# Designing a Minibinder Against the DUF2158 Domain-Containing Protein

Target, a bacterial DUF2158 domain-containing protein (possibly one domain of it): MKHADFQIGTEFFTAAGRWRCTDVGTRVIVAISLEPRETVCQWTDAKGERVQETFISDDPLDLIGLPYSVAELVFDEYDLAGCSTG

Starting design, a 71-residue minibinder: GKYRVELELFKSGSSKFIARDEEGRIVDPYEDPEIDRAVREHLAEVSADLLAIVAESKNGEIPVIFEIEVN

Structure prediction before any mutation:
């Protein structure tokens, strides 16, 4: 696919599965994975200690933004060649 | 300011990310070297743990979410 093929809401595929476009930049697009996958979250707790948690998104509400509960990932012009409609 | 970073980490140790400010606006790290530096400093502190997780991952990559603060 090419950058011009994308708009917010465009669904597409890569080797990693199915995605949905969430934003369109000048030369990039941003998307979330529609596959259940692990995400690592990191923060500092009330004790001042660094905490890390891994979660798997299987709740449809995690795919409703903003903010999304899953990571929004960037696709540059080189990544778009690996994108397909199906 | 405070930024939410959403990053993809690869087995090679390379990464790609977006950062959103508190108003939800995407900041291009290429255009803001202080954000890029803060992200790299965060990754340097946690890279051993994250790279171990990536090595066990199915696809050789893992999404990581964290916050940074830039003065």
């Amino acid at each position: 696919m090419k950058h011009a093929d994308f708009q917010i809401g465009t669904e597409f595929f890569t080797a990693a599965g199915r995605w949905r476009c969430t934003d369109v930049g000048t030369r990039v697009i941003v998307a979330i994975s529609l596959e259940p996958r692990e995400t690592v979250c990191q923060w500092t707790d009330a004790k001042g200690e660094r905490v890390q948690e891994t979660f798997i998104s299987d709740d449809p509400l995690d795919l409703i933004g903003l903010p999304y509960s899953v990571a929004e990932l960037v696709f540059d012009e080189y990544d778009l060649a690996g994108c397909s409609t199906g | 300011g405070k930024y939410r970073v959403e990053l993809e980490l690869f087995k090679s140790g390379s990464s790609k990310f977006i950062a959103r400010d508190e108003e939800g606006r995407i900041v291009d790290p290429y255009e803001d070297p202080e954000i890029d530096r803060a992200v790299r400093e965060h990754l340097a502190e946690v890279s051993a743990d994250l790279l171990a997780i990536v090595a066990e991952s199915k696809n050789g990559e893992i999404p990581v979410i964290f916050e940074i603060e830039v003065n």

Every structure and every binding outcome described here is computed; nothing has been measured in a laboratory.

## 1. Pro63Glu with Ile65Leu

Both edits fall on the binder's strand 4. Pro63 packs against the target's Arg37 and Thr39, and Ile65 against its Thr39, Cys41 and Ala71. The backbones of both residues hydrogen-bond with the backbone of target Val40, and Ile65's also reaches Gln42. Does this pair of edits reduce binding to the target?

Prediction: Yes, it reduces it, by a large margin. The model finds no trustworthy placement for the edited binder, so there are no new contacts to read. Putting a charged glutamate where a nonpolar proline sat is a likely contributor, but the two edits are not separated. The starting design remains the working design.

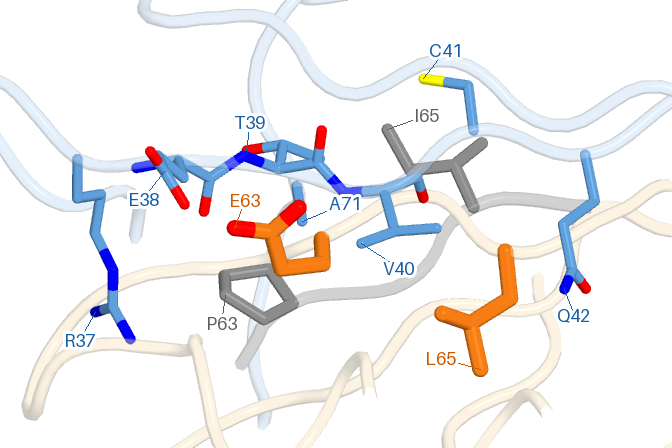
Pro63Glu and Ile65Leu laid onto the earlier design's pose, with old side chains gray, new ones orange and target residues, including Arg37, Thr39, Val40 and Ala71, blue. In every panel, a dashed line is a polar contact in that particular model; the text goes by what most predictions agree on, which may be fewer bonds.

## 2. Glu6His with Asp28Glu

Glu6, on strand 1, lies against the target's Ala71 and Glu72. Its side chain hydrogen-bonds to the backbone of Glu72, but its negative charge is close to that residue's own. Asp28, in a loop, has no lasting contact with the target. How would the two edits change the binder's engagement with the target?

Prediction: They strengthen engagement. His6 keeps the hydrogen bond to the backbone of target Glu72 and adds one to its side chain. Glu28 now hydrogen-bonds to the backbone of the target's Thr26 and Arg27 and rests on Val28. Removing the clash of like charges at position 6 probably helps, though Glu28 may contribute too. Both edits are carried into the working design.

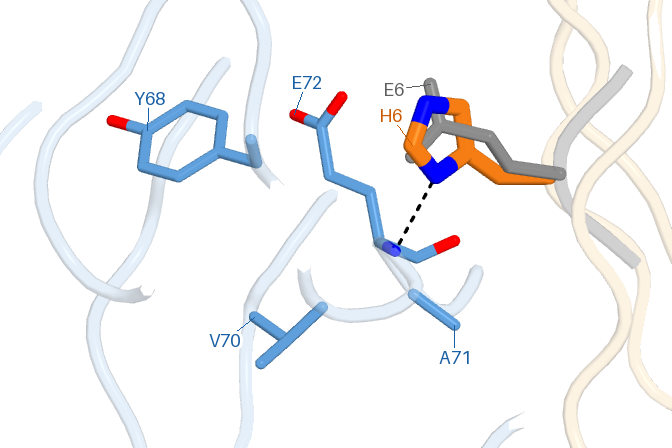
Glu6His, shown with target residues Tyr68, Val70, Ala71 and Glu72.

## 3. His42Ser with Val46Asp

These edits are on helix 1. His42 hydrogen-bonds to target Gln42, while Val46 makes only slight contact with the target's Gln42 and Arg50. Can you tell me, please, whether binding to the target gets worse or better with this variant?

Prediction: Worse, most likely. Yet the local contacts look richer: Ser42 hydrogen-bonds to target Arg50, and Asp46 forms a salt bridge with Arg50 and a hydrogen bond with Gln42. Elsewhere, His6 loses its hydrogen bond to the side chain of target Glu72. The contacts do not clearly explain the result. Neither edit is kept.

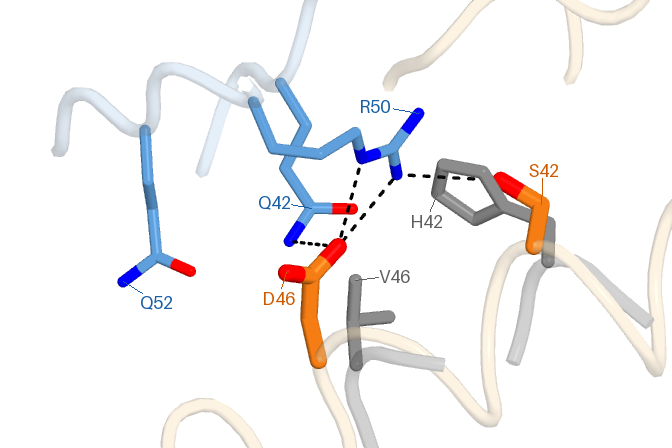
His42Ser and Val46Asp, shown with target residues Gln42, Arg50 and Gln52.

## 4. Arg20Lys with Val64Gln

Arg20, on strand 2, forms salt bridges with the target's Asp23 and Glu72 and also packs against Leu66. Val64, on strand 4, packs against target Val40. Does changing both reduce binding to the target?

Prediction: Yes, and the drop is large. Again the model gives no reliable placement, so the new side chains' contacts are unknown. Lysine keeps the positive charge, whereas glutamine brings a polar group to a nonpolar contact; that may matter, but the pair cannot be untangled. The working design is unchanged.

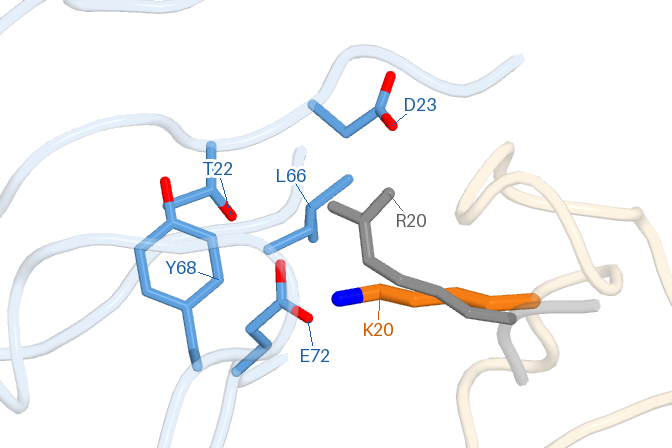
Arg20Lys laid onto the earlier design's pose, with target residues Thr22, Asp23, Leu66, Tyr68 and Glu72.

## 5. His6Thr

This single edit returns to position 6 on strand 1, where His6 hydrogen-bonds to both the backbone and the side chain of target Glu72. How would the shorter threonine change the binder's engagement with the target?

Prediction: It weakens engagement. Thr6 still packs against the target's Ala71 and Glu72, but both hydrogen bonds are gone. At a distance, Lys16 loses a salt bridge with target Asp76, while Pro63 gains contact with Leu73. The likely reason is the lost hydrogen bonding to Glu72. The working design keeps His6.

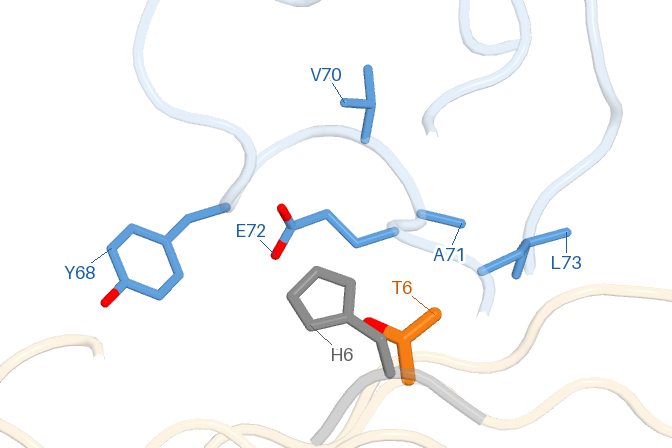
His6Thr, shown with target residues Tyr68, Val70, Ala71, Glu72 and Leu73.

## 6. Val46Thr with Glu61Ser

Val46, on helix 1, only grazes the target's Gln42 and Arg50. Glu61, on strand 4, forms a salt bridge with target Arg37. Can you tell me, please, whether binding to the target gets worse or better when both are edited?

Prediction: Better, most likely. Thr46 grazes the same two target residues, and Ser61 replaces the salt bridge with a hydrogen bond to Arg37. Arg4 now packs against target Tyr68, and Glu28 against Gly25 and Thr26. Against that, His6 loses its hydrogen bond to the side chain of Glu72, and Lys16 its salt bridge with Asp76. This mixed exchange does not explain the gain. Both edits join the working design.

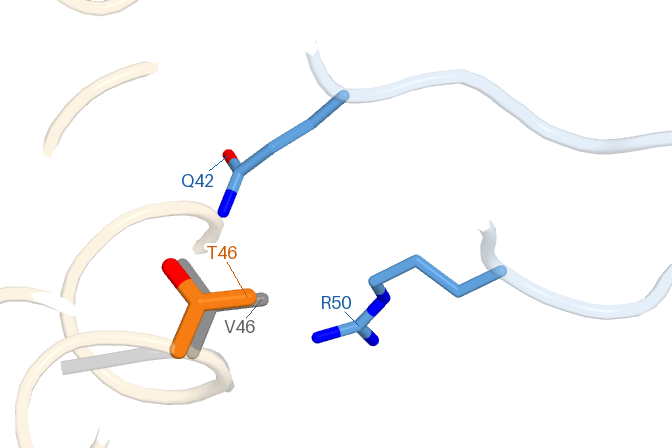
Val46Thr, shown with target residues Gln42 and Arg50.

## 7. Arg4Gln with Ile26Glu

Arg4, on strand 1, hydrogen-bonds to the backbone of target Tyr68 and packs against that residue. Ile26, on strand 3, packs against target Asp23. Does this variant reduce binding to the target?

Prediction: Yes, it reduces it greatly. The binder shifts on the target, Gln4 holds no lasting contact, and His6 loses its contacts with Glu72. Glu26 ends up near target Glu72. A new negative charge beside an acidic part of the target probably hurts, though the loss of Arg4 may be just as important. Neither edit enters the working design.

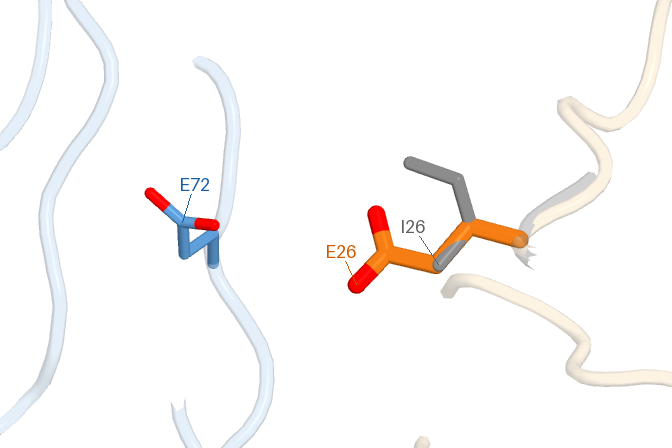
Ile26Glu, with the old binder laid onto the new pose, near target Glu72.

## 8. Arg20Tyr with Ile65Tyr

Arg20 forms salt bridges with the target's Asp23 and Glu72. Ile65 packs against Thr39, Cys41, Tyr68, Ser69 and Ala71 of the target, and its backbone hydrogen-bonds with those of Val40 and Gln42. How would two tyrosines change the binder's engagement with the target?

Prediction: They weaken engagement severely. Tyr65 keeps the backbone pairing and much of the packing, and its side chain gains a hydrogen bond to the backbone of target Ala71. Tyr20 makes only slight contact with Asp23, Val30 and Glu72. Losing the positive charge opposite two acids is the likelier cause, but Tyr65 cannot be cleared. The working design stands.

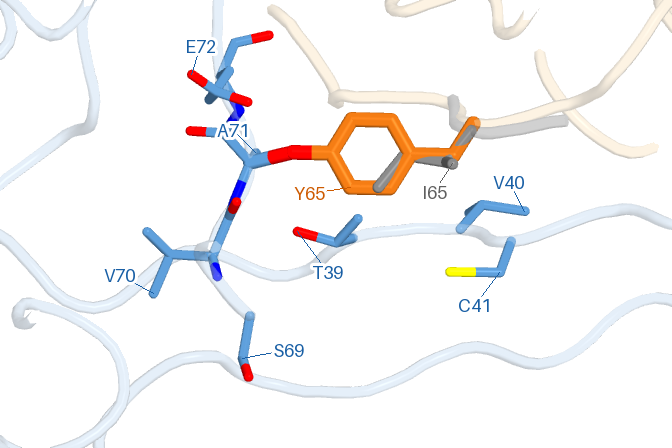
Ile65Tyr, shown with target residues including Thr39, Val40, Cys41, Val70 and Ala71.

## 9. Asn59Tyr with Ile62Lys

Asn59, in the loop before strand 4, packs against target Arg37. Ile62, on the strand itself, packs against the target's Glu38 and Val40. Can you tell me, please, whether binding to the target gets worse or better with these edits?

Prediction: Much worse, most likely. Lys62 keeps its neighbors and even gains a salt bridge with target Glu38, but Tyr59 leaves Arg37 and just grazes Ala16. Farther away, Lys16 loses its hydrogen bond to the backbone of target Val74, and Ile18 its packing there. These changes do not fully account for so large a drop. Both edits are set aside.

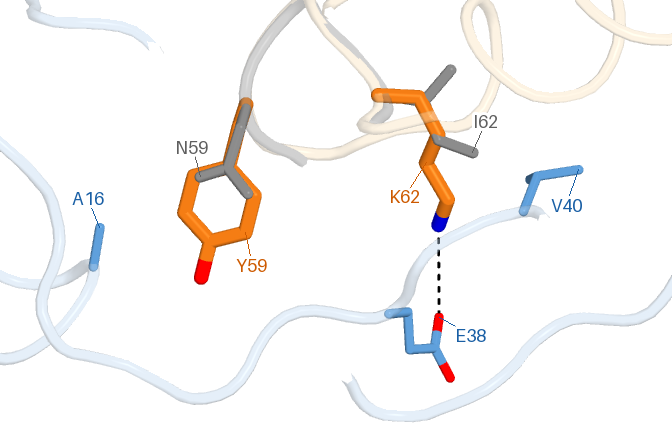
Asn59Tyr and Ile62Lys, with the old binder laid onto the new pose, near target residues Ala16, Glu38 and Val40.

## 10. Lys16Leu with Glu28Leu

Lys16, on strand 2, forms a salt bridge with target Asp79 and hydrogen-bonds to the backbone of Val74. Glu28 hydrogen-bonds to the backbone of the target's Thr26 and Arg27 and packs against Gly25, Thr26 and Val28. Does replacing both with leucine reduce binding to the target?

Prediction: Yes, it reduces it. Leu16 packs against target Val74, while Leu28 has only faint contact with Val28 and Val74. Leucine's side chain can form neither salt bridges nor hydrogen bonds, which probably explains the loss, although the share due to each position is unknown. The working design retains Lys16 and Glu28.

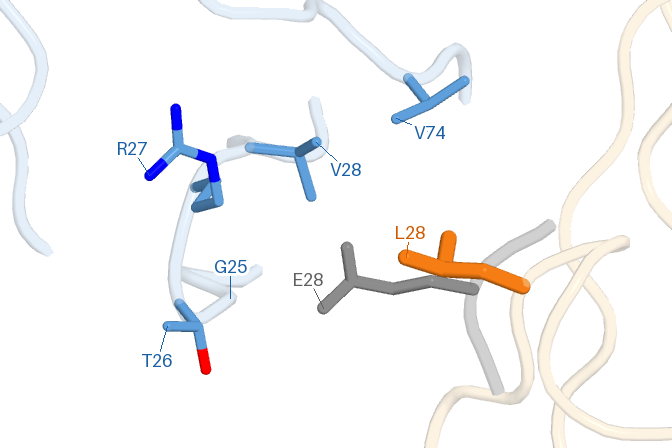
Glu28Leu, shown with target residues Gly25, Thr26, Arg27, Val28 and Val74.

## 11. Lys16Phe with Ile65Glu

Lys16 is the residue that pairs with target Asp79 and hydrogen-bonds to the backbone of Val74. Ile65 packs against a group of target residues that includes Thr39, Cys41 and Ala71. How would this variant change the binder's engagement with the target?

Prediction: It weakens engagement drastically. No dependable placement emerges, so the fate of these contacts cannot be read. The edits remove a positive charge near an acid and put a negative one where a nonpolar side chain was packed; either could be harmful. The working design does not change.

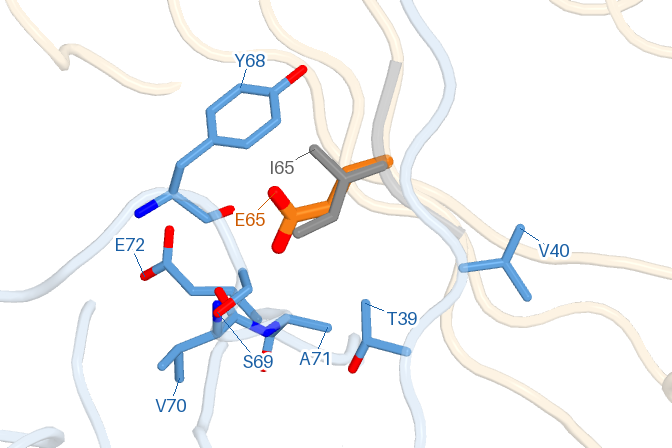
Ile65Glu laid onto the earlier design's pose, with target residues including Thr39, Val40, Tyr68, Ala71 and Glu72.

## 12. Pro63Thr

Here Pro63 is edited alone. It packs against the target's Arg37, Thr39, Ala71 and Leu73, and its backbone hydrogen-bonds with that of Val40. Can you tell me, please, whether binding to the target gets worse or better with threonine?

Prediction: Worse, most likely. Thr63 keeps the backbone pairing with Val40, adds more with Glu38, and its side chain hydrogen-bonds to Thr39 and to the backbone of Glu38. It still touches Ala71 and Leu73 but no longer packs against Arg37, and nor does Asn59. Perhaps the added hydrogen bonds do not repay the lost packing. Pro63 stays in the working design.

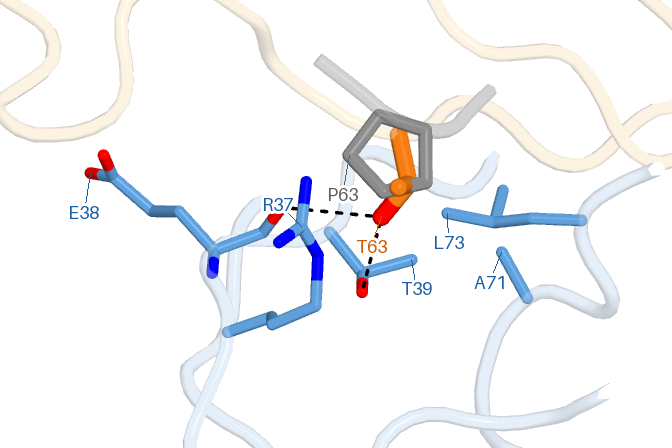
Pro63Thr, shown with target residues Arg37, Glu38, Thr39, Ala71 and Leu73.

## 13. Ile26Met

On strand 3, Ile26 packs against target Asp23. Methionine is also nonpolar, but longer and more flexible. Does Ile26Met reduce binding to the target?

Prediction: No, it increases it. Met26 still touches target Asp23 and now reaches Val30 as well. Elsewhere, Ile65 exchanges contact with Tyr68 for contact with Val70, Phe66 gains Gln42, and Arg4 no longer packs against Tyr68. The added nonpolar contact with Val30 is a plausible reason. Met26 becomes part of the working design.

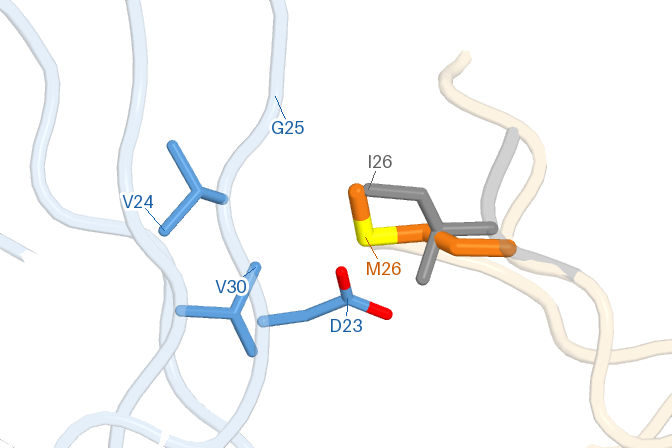
Ile26Met, shown with target residues Asp23, Val24, Gly25 and Val30.

## 14. Ser61Thr

Ser61, on strand 4, hydrogen-bonds to target Arg37. Threonine has the same hydroxyl group plus an extra methyl. How would this edit change the binder's engagement with the target?

Prediction: It leaves engagement essentially unchanged. Thr61 preserves the hydrogen bond to Arg37, although nearby Asn59 stops packing against that residue. The shared hydroxyl probably explains why the two side chains are so nearly interchangeable. With no clear gain, the working design keeps Ser61.

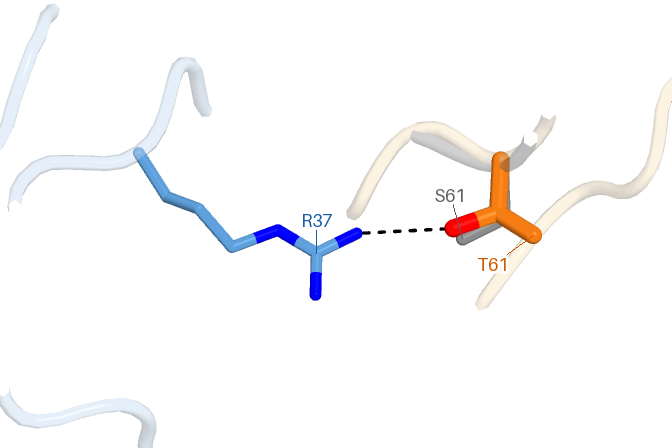
Ser61Thr, shown with target Arg37.

## 15. Arg20Lys with Ile65Met

Arg20 forms salt bridges with the target's Asp23 and Glu72 and packs against Leu66. Ile65 packs against Thr39, Cys41, Val70 and Ala71. Can you tell me, please, whether binding to the target gets worse or better with this variant?

Prediction: Worse, most likely. Met65 reproduces all of Ile65's contacts, including the backbone pairing with Val40 and Gln42. Lys20 keeps only the salt bridge with Glu72, losing Asp23 and Leu66. That makes position 20 the likelier source of the loss, without proving it. Neither edit is adopted.

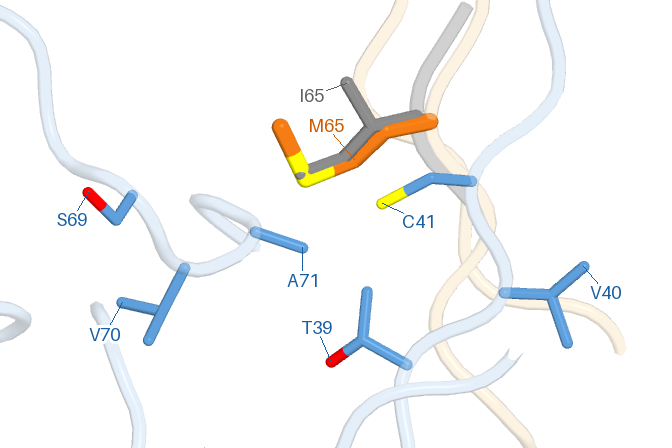
Ile65Met, shown with target residues including Thr39, Val40, Cys41, Val70 and Ala71.

## 16. Ser47Leu with Leu51Met

Both residues are on helix 1, and neither has a lasting contact with the target. Does editing them reduce binding to the target?

Prediction: No, binding holds at about the same level. Leu47 and Met51 do not touch the target either. There are small exchanges around target Gln42, which gains contact with Val64 and loses it with Leu50 and Phe66. The absence of direct contact fits the flat result. The working design is left alone.

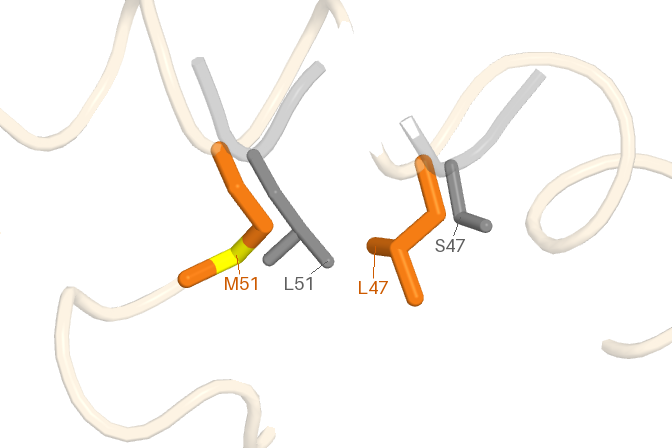
Ser47Leu and Leu51Met, with no target residue close enough to be drawn.

## 17. Met26Leu with Leu51Met

Met26 packs against the target's Asp23 and Val30, while Leu51 makes no lasting contact. How would this variant change the binder's engagement with the target?

Prediction: It leaves engagement about the same. Leu26 touches the same two target residues, and Met51 still touches none. Pro29 gains contact with target Val74, and Pro63 with Ala71, while Leu50 and Phe66 both lose Gln42. Leucine and methionine are both sizable nonpolar residues, which likely accounts for the similar outcome. Met26 and Leu51 remain.

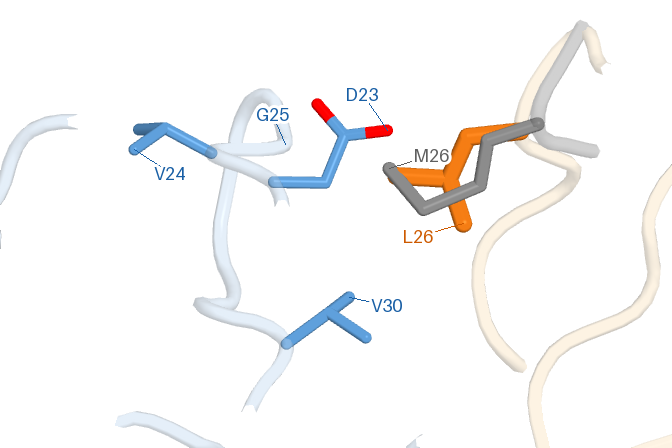
Met26Leu, shown with target residues Asp23, Val24, Gly25 and Val30.

## 18. Arg4Thr with Glu8Ile

Both edits are on strand 1. Arg4 hydrogen-bonds to the backbone of target Tyr68. Glu8 forms a salt bridge with Arg37 and packs against Leu73. Can you tell me, please, whether binding to the target gets worse or better with them?

Prediction: Much worse, most likely. The binder moves on the target: Thr4 has no lasting contact, and Ile8 now packs against Ser69, Val70 and Ala71. His6 loses its hold on Glu72, and Lys16 its hydrogen bond to the backbone of Val74. Giving up two polar anchors at once may explain the shift, but their shares are unknown. The working design keeps Arg4 and Glu8.

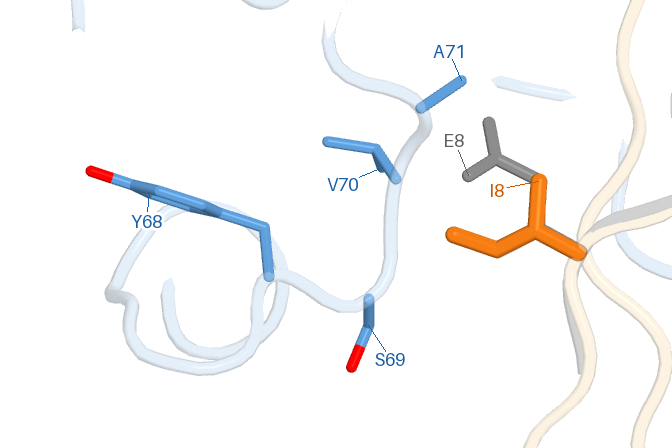
Glu8Ile, with the old binder laid onto the new pose, near target residues Tyr68, Ser69, Val70 and Ala71.

## 19. Glu23Asn

Glu23 sits in a loop of the binder and has no lasting contact with the target. Does replacing it with asparagine reduce binding to the target?

Prediction: No, binding holds at about the same level. Asn23 also stays clear of the target. Tyr30 gains contact with target Arg27, and Phe66 loses Gln42. With no direct contact before or after, little change is unsurprising. The working design keeps Glu23.

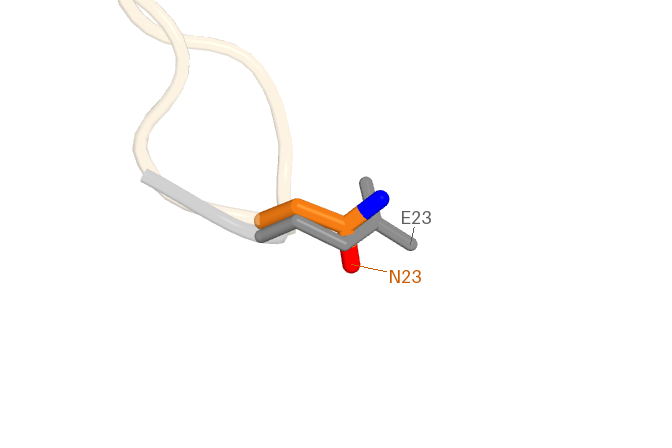
Glu23Asn, with no target residue close enough to be drawn.

## The Final Design

The best design overall is the working design as it has stood since Ile26Met. It differs from the start by Glu6His, Ile26Met, Asp28Glu, Val46Thr and Glu61Ser, and is predicted to bind far better than the starting design.

Final design: GKYRVHLELFKSGSSKFIARDEEGRMVEPYEDPEIDRAVREHLAETSADLLAIVAESKNGSIPVIFEIEVN

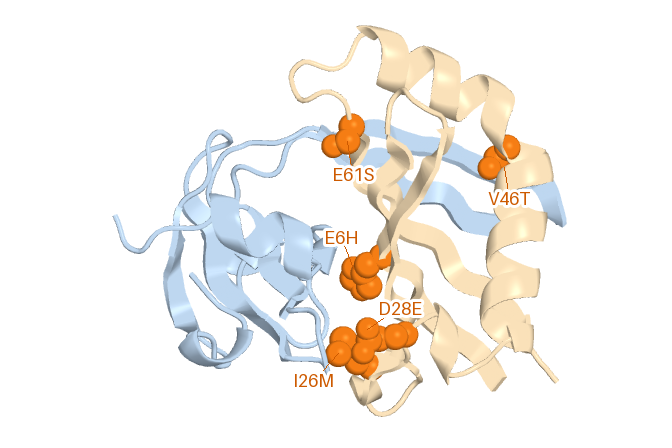
The whole final complex, with the target pale blue, the binder pale orange and the side chains that differ from the start as orange spheres.

## What This Target Wants From a Binder

The predictions favor a strand that pairs with the target's own. On the binder's strand 4, the backbones of Pro63 and Ile65 hydrogen-bond with Val40, and Ile65's also with Gln42. Nonpolar side chains suit this strand. Pro63 does better than threonine in a direct comparison. Every replacement of Ile65 does worse, but always alongside another edit, and Met65 keeps all the contacts, so the case for isoleucine itself is open.

The target's acidic residues, Asp23, Glu72, Asp76 and Asp79, call for positive or hydrogen-bonding partners. Arginine at 20 meets Asp23 and Glu72, and lysine at 16 meets Asp76 and Asp79. All replacements at these two positions do worse, though never tested alone. At position 6, histidine clearly beats threonine, and replacing the original glutamate with it is part of a favorable pair.

Position 26 wants a sizable nonpolar side chain that reaches Val30: methionine improves on isoleucine, and leucine appears equivalent. Arg4, which hydrogen-bonds to the backbone of Tyr68, and Glu8, which pairs with Arg37, both look worth keeping, on evidence from paired edits only. At 61, a small hydroxyl side chain that hydrogen-bonds to Arg37 is enough, and serine and threonine are equivalent.

What to avoid is a negative charge near Asp23 and Glu72, or in the nonpolar packing of strand 4. Extra polar contacts are no guarantee either: aspartate at 46, lysine at 62 and threonine at 63 all gain some, yet the variants carrying them are predicted to bind less well. Positions 23, 47 and 51, which do not touch the target, tolerate the edits tried and offer little to gain.